# Exploring a minibinder for a copper(I)-binding protein

The target is a copper(I)-binding protein from Gammaproteobacteria, possibly a single domain of it.

Target sequence: MKYCSSLLGLALGLSSLSAFANVDLHDAYARAMPPSAPNSAAFMTLENTTSNNISLISATSPAAGKVELHSHVMHDGLMKMRQVKEIEVPANGKVVLEPGGLHVMFFDLASPMKEGNEVLLSLTFSDGSKINQNIPVKKIMMGKMHKHKSKDHH

Starting binder sequence: SVDEDFAEAAKYLQKRDLKKAEELVRKKLKGDKKALNKILNLIKSYKESGYDRSMKAYLLEEIYPAFQQQ

Structure prediction before any mutation:
Amino acid sequence: MKYCSSLLGLALGLSSLSAFANVDLHDAYARAMPPSAPNSAAFMTLENTTSNNISLISATSPAAGKVELHSHVMHDGLMKMRQVKEIEVPANGKVVLEPGGLHVMFFDLASPMKEGNEVLLSLTFSDGSKINQNIPVKKIMMGKMHKHKSKDHH
Amino acid sequence: SVDEDFAEAAKYLQKRDLKKAEELVRKKLKGDKKALNKILNLIKSYKESGYDRSMKAYLLEEIYPAFQQQ
Repeated sequence: MKYCSSLLGLALGLSSLSAFANVDLHDAYARAMPPSAPNSAAFMTLENTTSNNISLISATSPAAGKVELHSHVMHDGLMKMRQVKEIEVPANGKVVLEPGGLHVMFFDLASPMKEGNEVLLSLTFSDGSKINQNIPVKKIMMGKMHKHKSKDHH
Repeated sequence: SVDEDFAEAAKYLQKRDLKKAEELVRKKLKGDKKALNKILNLIKSYKESGYDRSMKAYLLEEIYPAFQQQ
């Protein structure tokens, strides 16, 4: 009776067990956008330490009305975006979702993607495993290239 | 402000008023020919895609940093 009560203390700082997912999520973030933007994107690295190919097959977030998997493709010399049904993470390998490549698209944003905030991202994989993680909203640093030094006329 | 200019561009693109969208982009990117040509090509791709919402989203994601660099 009394010593059974002491066992409950071990659950303190780990109230939720971190399940070891078969795919690991690294360096995930969402793109900060101005308050009026109807869309944004998320980027990440997915790592598969198993001996089986595993695909990301869907994503959701309460921050968006619809979330899709996308890729950039070149068609007739023009960059286009195309929805993809899945993103394969090779056995014992990884895939990088990055600007200009594979990415997660957020459509119909429910709230602004403000830098410094977090957004909940839920990923579902072909093996039935899932990741649910708050990811930071980050500003894309585009203007710090020295070649774009301001002209005096501005 | 950049946020106000972006909101105006997003409004024109939502309405498919590409003439006004291009006019605004030309005004804001006047001194940046490379960014201007890139954005004008993306507006063309948006129209040619049949106003695909994924192409609109890509276009808006490219417009914002282009306006910020001015």

All structures and binding effects described here come from computation rather than laboratory measurement.

## Leu60 to Gln

The binder's Leu60, in helix 4, rests against Pro38 in a target loop. What verdict would you give Leu60 to Gln for binding?

Result: Very unfavourable; predicted binding drops sharply.

The variant has no reliable modelled placement on the target. Proline's ring is nonpolar, so a polar amide is probably a poor replacement for leucine here.

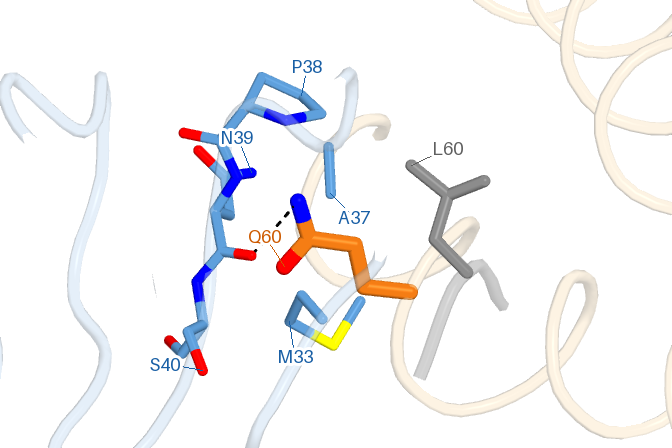
Leu60 to Gln near the target's Pro38, with the old side chain gray, the new one orange and target residues blue. Each close-up shows one of several predicted models, with close polar atoms joined by dashes; a bond that most other predictions lack is treated as absent in the text.

## Lys34 to Asn

In the binder's helix 3, Lys34 makes no consistent contact with the target. Would asparagine be a gain or a loss?

Result: Neither; predicted binding is about the same.

Asn34 also stays clear of the target, which probably explains the indifference. Elsewhere, the binder's Glu61 picks up a backbone hydrogen bond with the target's Arg31, to no evident benefit. The starting design stays.

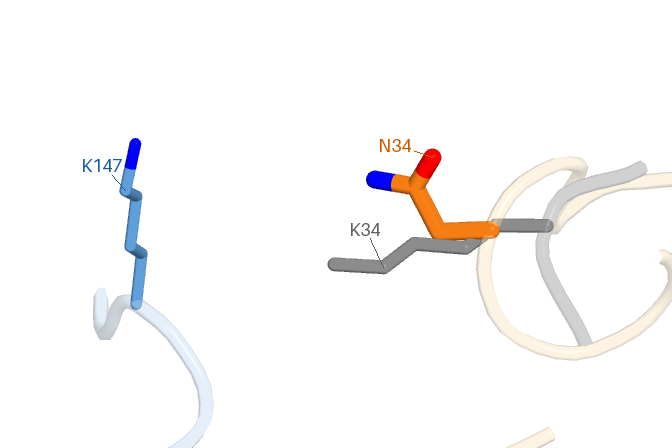
Lys34 to Asn, shown with the target's Lys147.

## Glu61 to Gln

The binder's Glu61, in helix 4, lies against the target's Arg31 and Met33 and forms a salt bridge with that arginine. Weaker or stronger: the binder with Glu61 to Gln?

Result: Stronger, as predicted. This variant becomes the best design so far.

Gln61 gives up the salt bridge but still touches both residues, adds packing on the target's Ser40, and hydrogen-bonds with Arg31, Asn39 and the Ser40 backbone. Nearby, the binder's Ala57 trades its backbone hydrogen bond to Asn39 for contact with the target's Met105. An amide can donate hydrogen bonds as well as accept them, which likely suits this site better than a carboxylate.

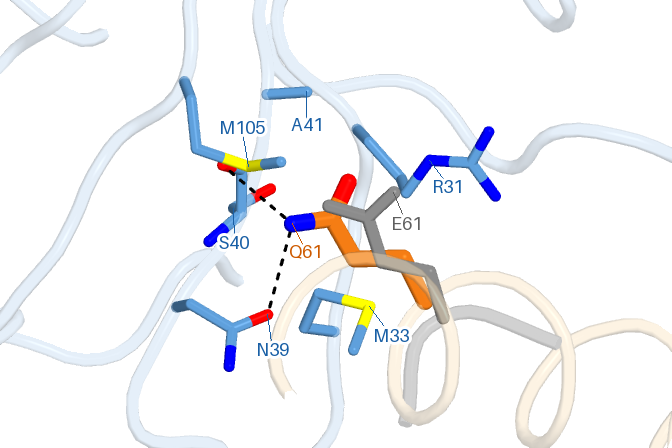
Glu61 to Gln among the target's Arg31, Met33, Asn39 and Ser40.

## Leu60 to Gln, alongside Gln61

With Gln61 in place, the binder's Leu60 still leans on the target's Pro38. Might you tell me whether glutamine at 60 makes this a weaker binder?

Result: Yes, a much weaker one by prediction.

Again, no dependable bound arrangement emerges. The same outcome in two backgrounds supports the idea that this position needs a hydrophobic side chain.

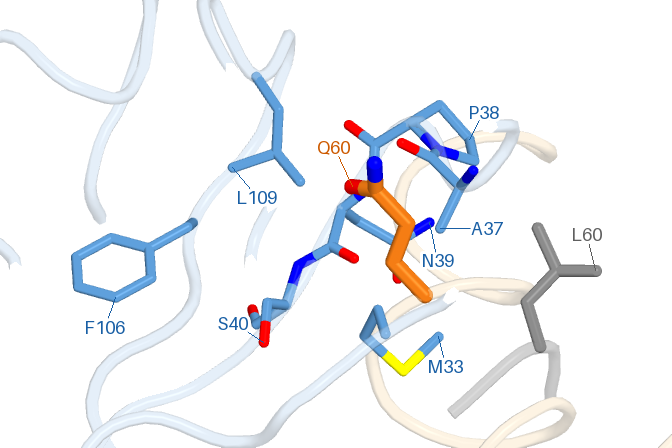
Leu60 to Gln, overlaid on the earlier design's pose near the target's Ala37, Pro38 and Asn39.

## Tyr64 to His

The binder's Tyr64, in helix 4, covers Met33 and Pro34 in a target loop. Does histidine strengthen the binder's hold?

Result: No, predicted binding gets weaker.

His64 touches the same residues, and the binder's Arg53 even moves away from the like-charged target Lys66, so the contacts do not explain the loss. Perhaps the more polar ring suits this greasy patch less well.

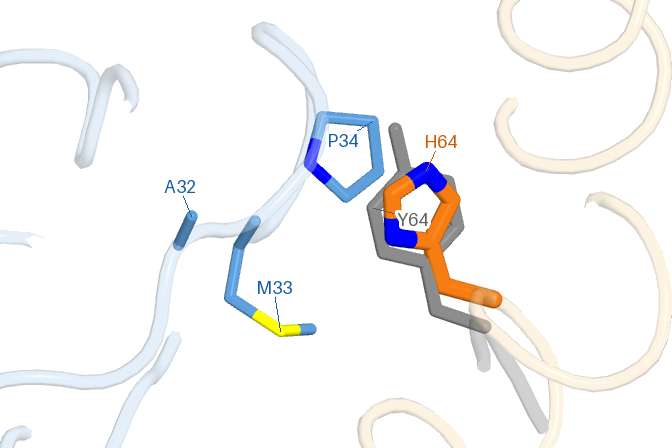
Tyr64 to His beside the target's Met33 and Pro34.

## Tyr58 to Phe

Tyr58, also in the binder's helix 4, nestles against His72, Met79 and Met81 on the target's strands. What is your verdict on phenylalanine, which lacks only the hydroxyl?

Result: Strongly unfavourable; computed binding falls a long way.

The variant cannot be placed on the target with confidence. Tyrosine's contacts offer no clear explanation, since its hydroxyl has no evident hydrogen bond to the target to lose.

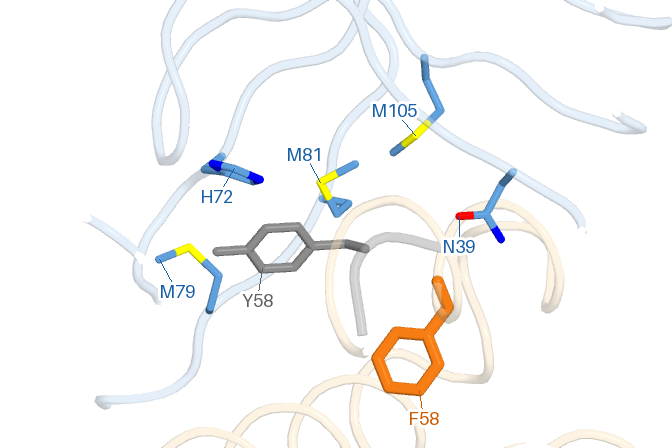
Tyr58 to Phe, overlaid on the earlier design's pose by the target's His72, Met79 and Met81.

## Phe6 to Ile

From the binder's helix 1, Phe6 reaches the target's Met33, Pro34 and Ala37. Would isoleucine be a gain or a loss?

Result: A large predicted loss.

Ile6 retains only Pro34, and a new contact between the binder's Tyr64 and the target's Ala32 does not compensate. Hydrophobicity alone seems insufficient: spanning this loop probably takes the reach and flat face of the ring.

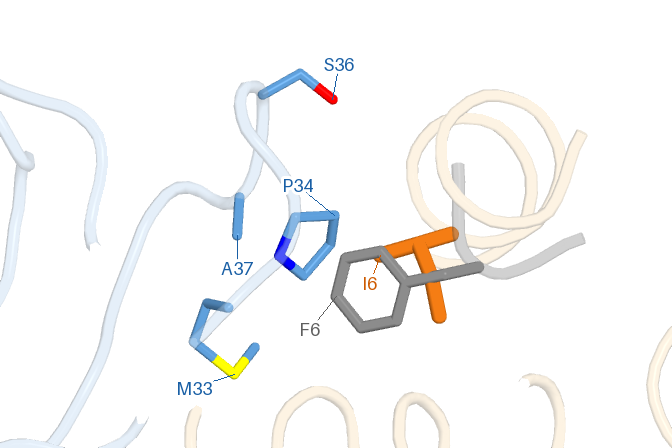
Phe6 to Ile against the target's Met33, Pro34 and Ala37.

## Tyr64 to Gln

This substitution replaces the binder ring lying over the target's Met33 and Pro34 with a flexible amide. Weaker or stronger?

Result: Weaker, according to the prediction.

Gln64 keeps Pro34 but loses Met33. As with histidine, a polar group is probably a poor match for these nonpolar partners.

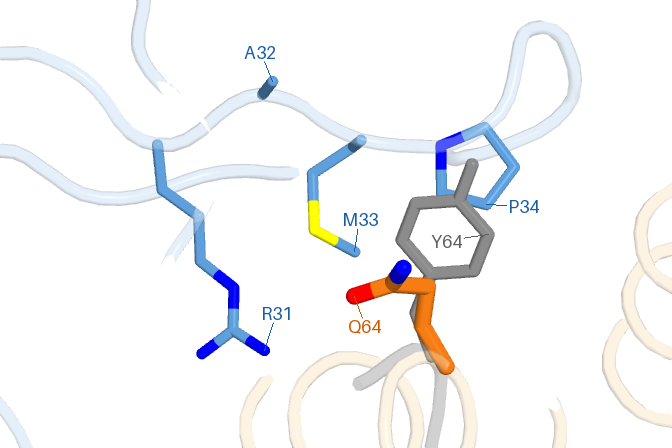
Tyr64 to Gln near the target's Met33 and Pro34.

## Arg53 to Trp

The binder's Arg53, in helix 4, forms a salt bridge with the target's Glu68 and lies on Phe107, though it also sits near the positive Lys66. Would you say tryptophan makes this a weaker binder?

Result: Yes, it is predicted to be far weaker.

Trp53 touches only Lys66, and the binder's Ala57 loses the target's Met105. Relieving the charge repulsion apparently cannot pay for giving up both the salt bridge and the packing on Phe107.

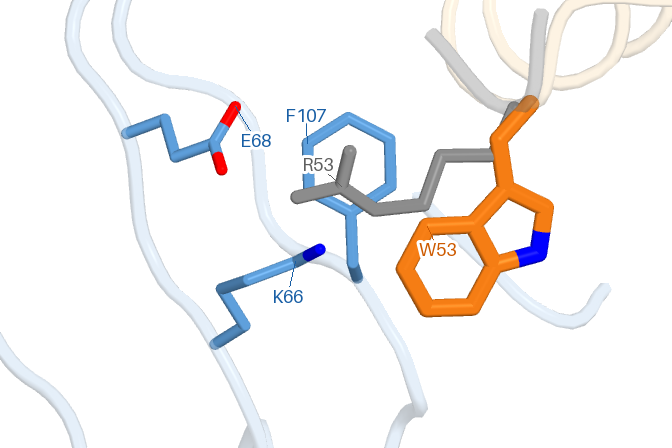
Arg53 to Trp with the target's Lys66, Glu68 and Phe107.

## Gln68 to Glu

Near the end of helix 4, the binder's Gln68 just grazes the target's Lys139 and Ile140. Does glutamate tighten the hold?

Result: No, predicted binding stays roughly where it was.

Glu68 on the binder does form a salt bridge with Lys139. Such pairs often add little at an interface's edge, where water competes for both charges, and that may apply here. Gln68 stays.

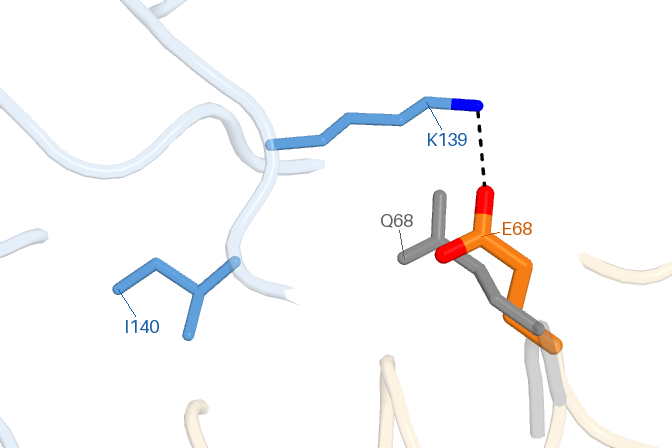
Gln68 to Glu beside the target's Lys139 and Ile140.

## Asp3 to Met

Asp3, in the binder's helix 1, touches the target's Pro34. How would you judge methionine here?

Result: Neutral; computed binding is flat.

Met3 rests on the neighbouring Pro35 instead. Exchanging one peripheral proline contact for another seems to be an even trade, and Asp3 is kept.

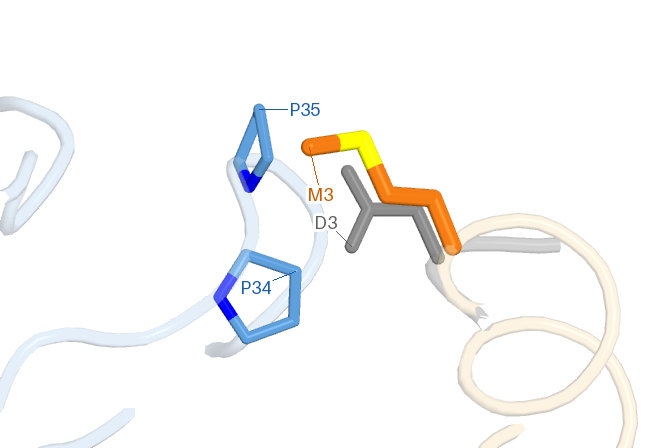
Asp3 to Met near the target's Pro34 and Pro35.

## Lys38 to Arg

The binder's Lys38, in helix 3, only brushes the target's Met142. Is arginine a gain or a loss?

Result: Neither one, as modelled.

Arg38 keeps the positive charge and finds no lasting partner on the target. This position probably contributes little, and the substitution is not carried forward.

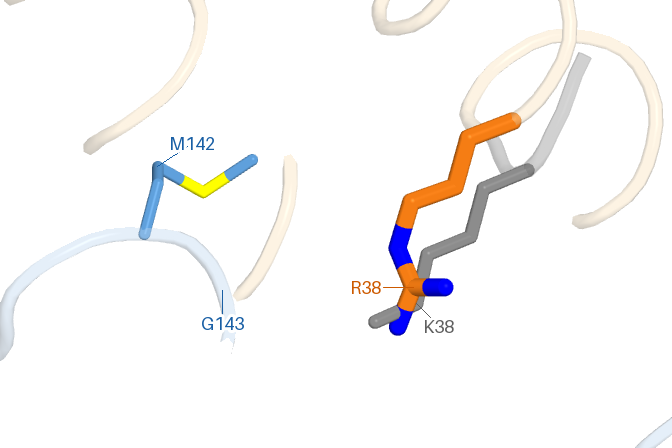
Lys38 to Arg with the target's Met142 and Gly143.

## Pro65 to Gln

Pro65 sits in the binder's helix 4, in marginal contact with the target's Arg31 and Ile140. Weaker or stronger with glutamine?

Result: Stronger in the prediction. The best design so far now carries Gln61 and Gln65.

Gln65 hydrogen-bonds to Arg31 and packs against Ile140, likely because it has the length and polar tip that proline lacks. Removing proline also restores a backbone NH, which may steady the helix.

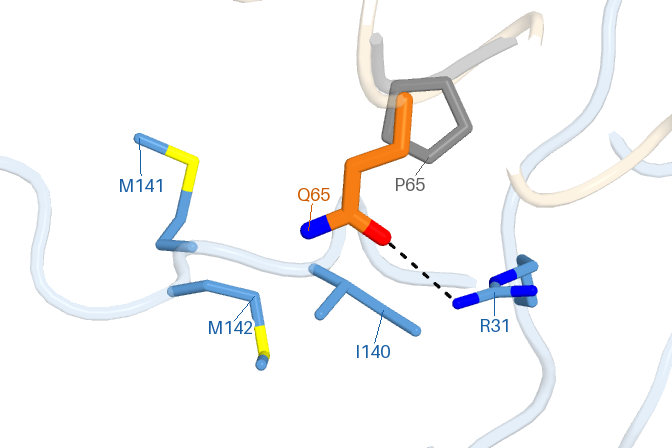
Pro65 to Gln by the target's Arg31 and Ile140.

## Ala7 to Val

In helix 1, the binder's Ala7 lightly touches the target's Ser36. I wonder, does valine make this a weaker binder?

Result: Yes, weaker by prediction.

Val7 makes the same faint contact, so the interface does not explain the loss. Valine's branched side chain is less comfortable in a helix than alanine, which could disturb the neighbouring Phe6.

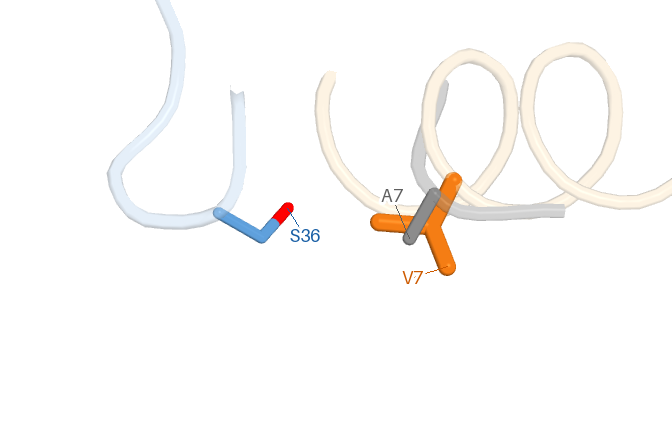
Ala7 to Val near the target's Ser36.

## Tyr58 to Phe, alongside Gln65

In the best design so far, the binder's Tyr58 contacts the target's His72 and Met81. Does phenylalanine strengthen binding in this setting?

Result: No, predicted binding barely moves, and Tyr58 stays.

Phe58 touches His72, Met79 and Met81, while the binder's Ser45 loses a hydrogen bond to the Met79 backbone. This substitution fared far worse before Gln65 arrived. Perhaps the improved interface tolerates it better, or the earlier prediction was fragile; either way, the hydroxyl is not always required.

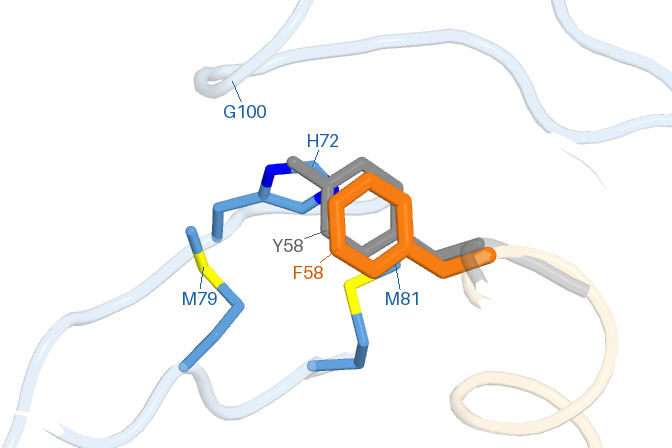
Tyr58 to Phe among the target's His72, Met79 and Met81.

## Tyr64 to Arg

The binder's Tyr64 still lies across the target's Met33 and Pro34. What verdict would you give arginine?

Result: Very unfavourable; predicted binding goes down steeply.

No convincing complex is modelled. A full charge against methionine and proline is plausibly an even worse match than histidine or glutamine.

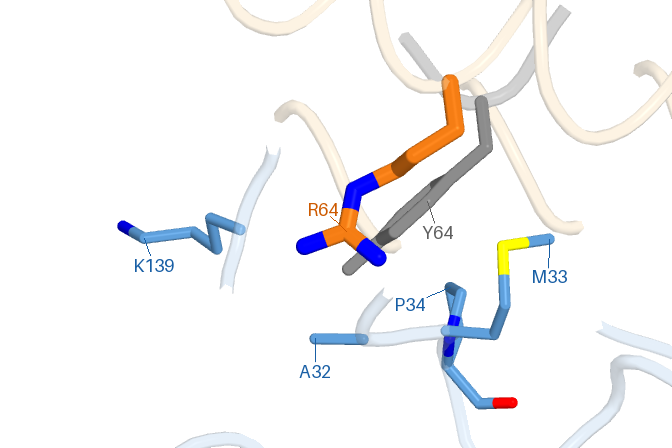
Tyr64 to Arg with the target's Met33, Pro34 and Lys139.

## Tyr64 to Ala

Here the binder's ring on the target's Met33 and Pro34 shrinks to a methyl group. Would that be a gain or a loss?

Result: A predicted gain. Ala64 joins Gln61 and Gln65 in the best design so far.

Alanine still touches both residues, and the binder's Asp3 shifts from the target's Pro34 to Pro35. Taken together, the variants at 64 suggest that nonpolar contact matters and bulk does not. Tyrosine's ring supplies that contact, but alanine may do so with less crowding while favouring the helix.

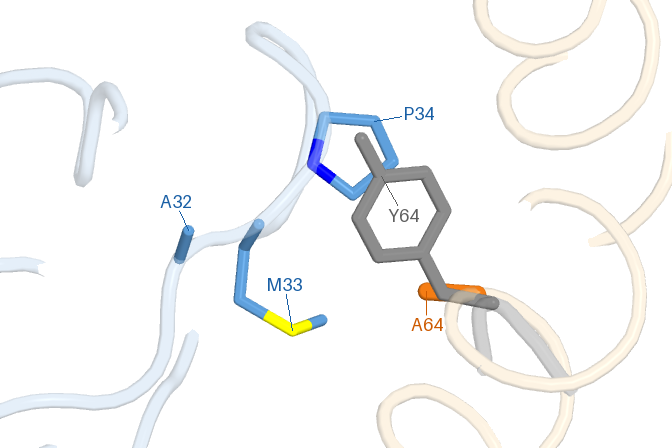
Tyr64 to Ala beside the target's Met33 and Pro34.

## Gln61 to Thr

The binder's Gln61 packs on the target's Arg31, Met33 and Ser40, hydrogen-bonding to Arg31, Asn39 and the Ser40 backbone. Weaker or stronger with threonine?

Result: Weaker, as computed.

Thr61 keeps the Asn39 bond and the packing on Arg31 and Met33, but loses Ser40 and the Arg31 hydrogen bond. The binder's Glu62, Gln65 and Ala57 also lose contact with the target's Arg31, Ile140 and Met105 respectively, although Ala57 regains its bond to Asn39. Threonine is probably too short to sustain glutamine's network.

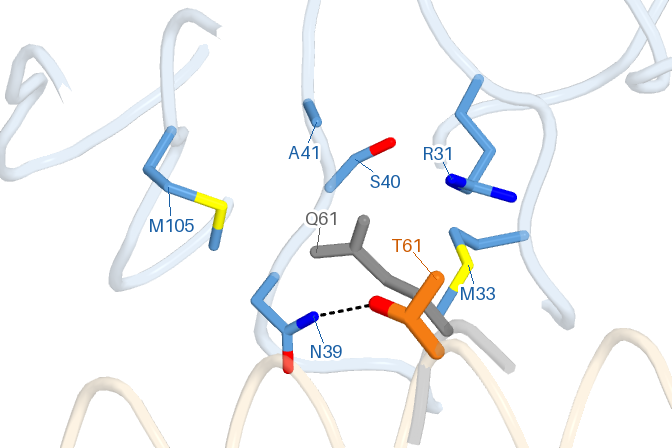
Gln61 to Thr among the target's Arg31, Met33, Asn39 and Ser40.

## Ser54 to Asp

Ser54, in the binder's helix 4, skims the target's Glu68, His70, Met81, Met105 and Phe107. Could you tell me whether aspartate weakens the binder?

Result: Not weaker, just about equivalent in the prediction, so Ser54 stays.

Asp54 packs on His70 and Met81 but brings its negative charge near the target's Glu68. The binder's Gln68 gains the target's Lys139, while its Met55, Ala57 and Glu62 lose Met81, Met105 and Arg31 respectively. The gains and losses appear to cancel.

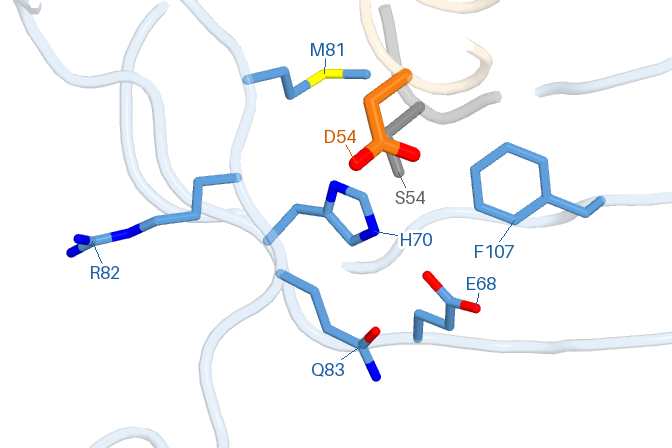
Ser54 to Asp near the target's Glu68, His70 and Met81.

## The best design and what the target favours

The best design overall carries Glu61 to Gln, Tyr64 to Ala and Pro65 to Gln. It is predicted to bind far better than the starting design, with a confidently modelled interface.

Final binder sequence: SVDEDFAEAAKYLQKRDLKKAEELVRKKLKGDKKALNKILNLIKSYKESGYDRSMKAYLLQEIAQAFQQQ

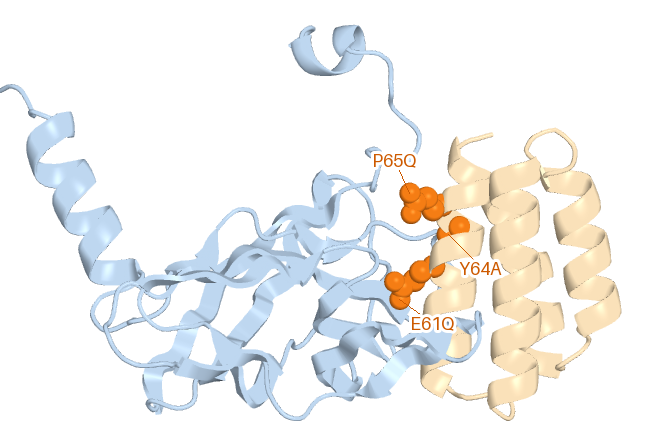
The whole final complex, with the target pale blue, the binder pale orange and side chains that differ from the start as orange spheres.

The binder's helix 4 carries most of the interface, helped by Phe6 from helix 1. Against the target's loop from Met33 to Pro38, the predictions favour nonpolar binder side chains of suitable size: an aromatic ring at 6, leucine at 60 and a small alanine at 64. Around the target's Arg31, they favour long, neutral hydrogen-bonders, with Gln61 also reaching Asn39 and Ser40, and Gln65 reaching Ile140. On the target's strands, they support keeping the binder's Arg53 against Glu68 and Phe107, and its Tyr58 against His72, Met79 and Met81, where phenylalanine is a less dependable choice.

The predictions argue against polar or charged replacements at binder positions 60 and 64, tryptophan at 53, and the branched residues isoleucine at 6, valine at 7 and threonine at 61. The substitutions tried at 3, 34, 38, 54 and 68 make little predicted difference, even when one adds a salt bridge.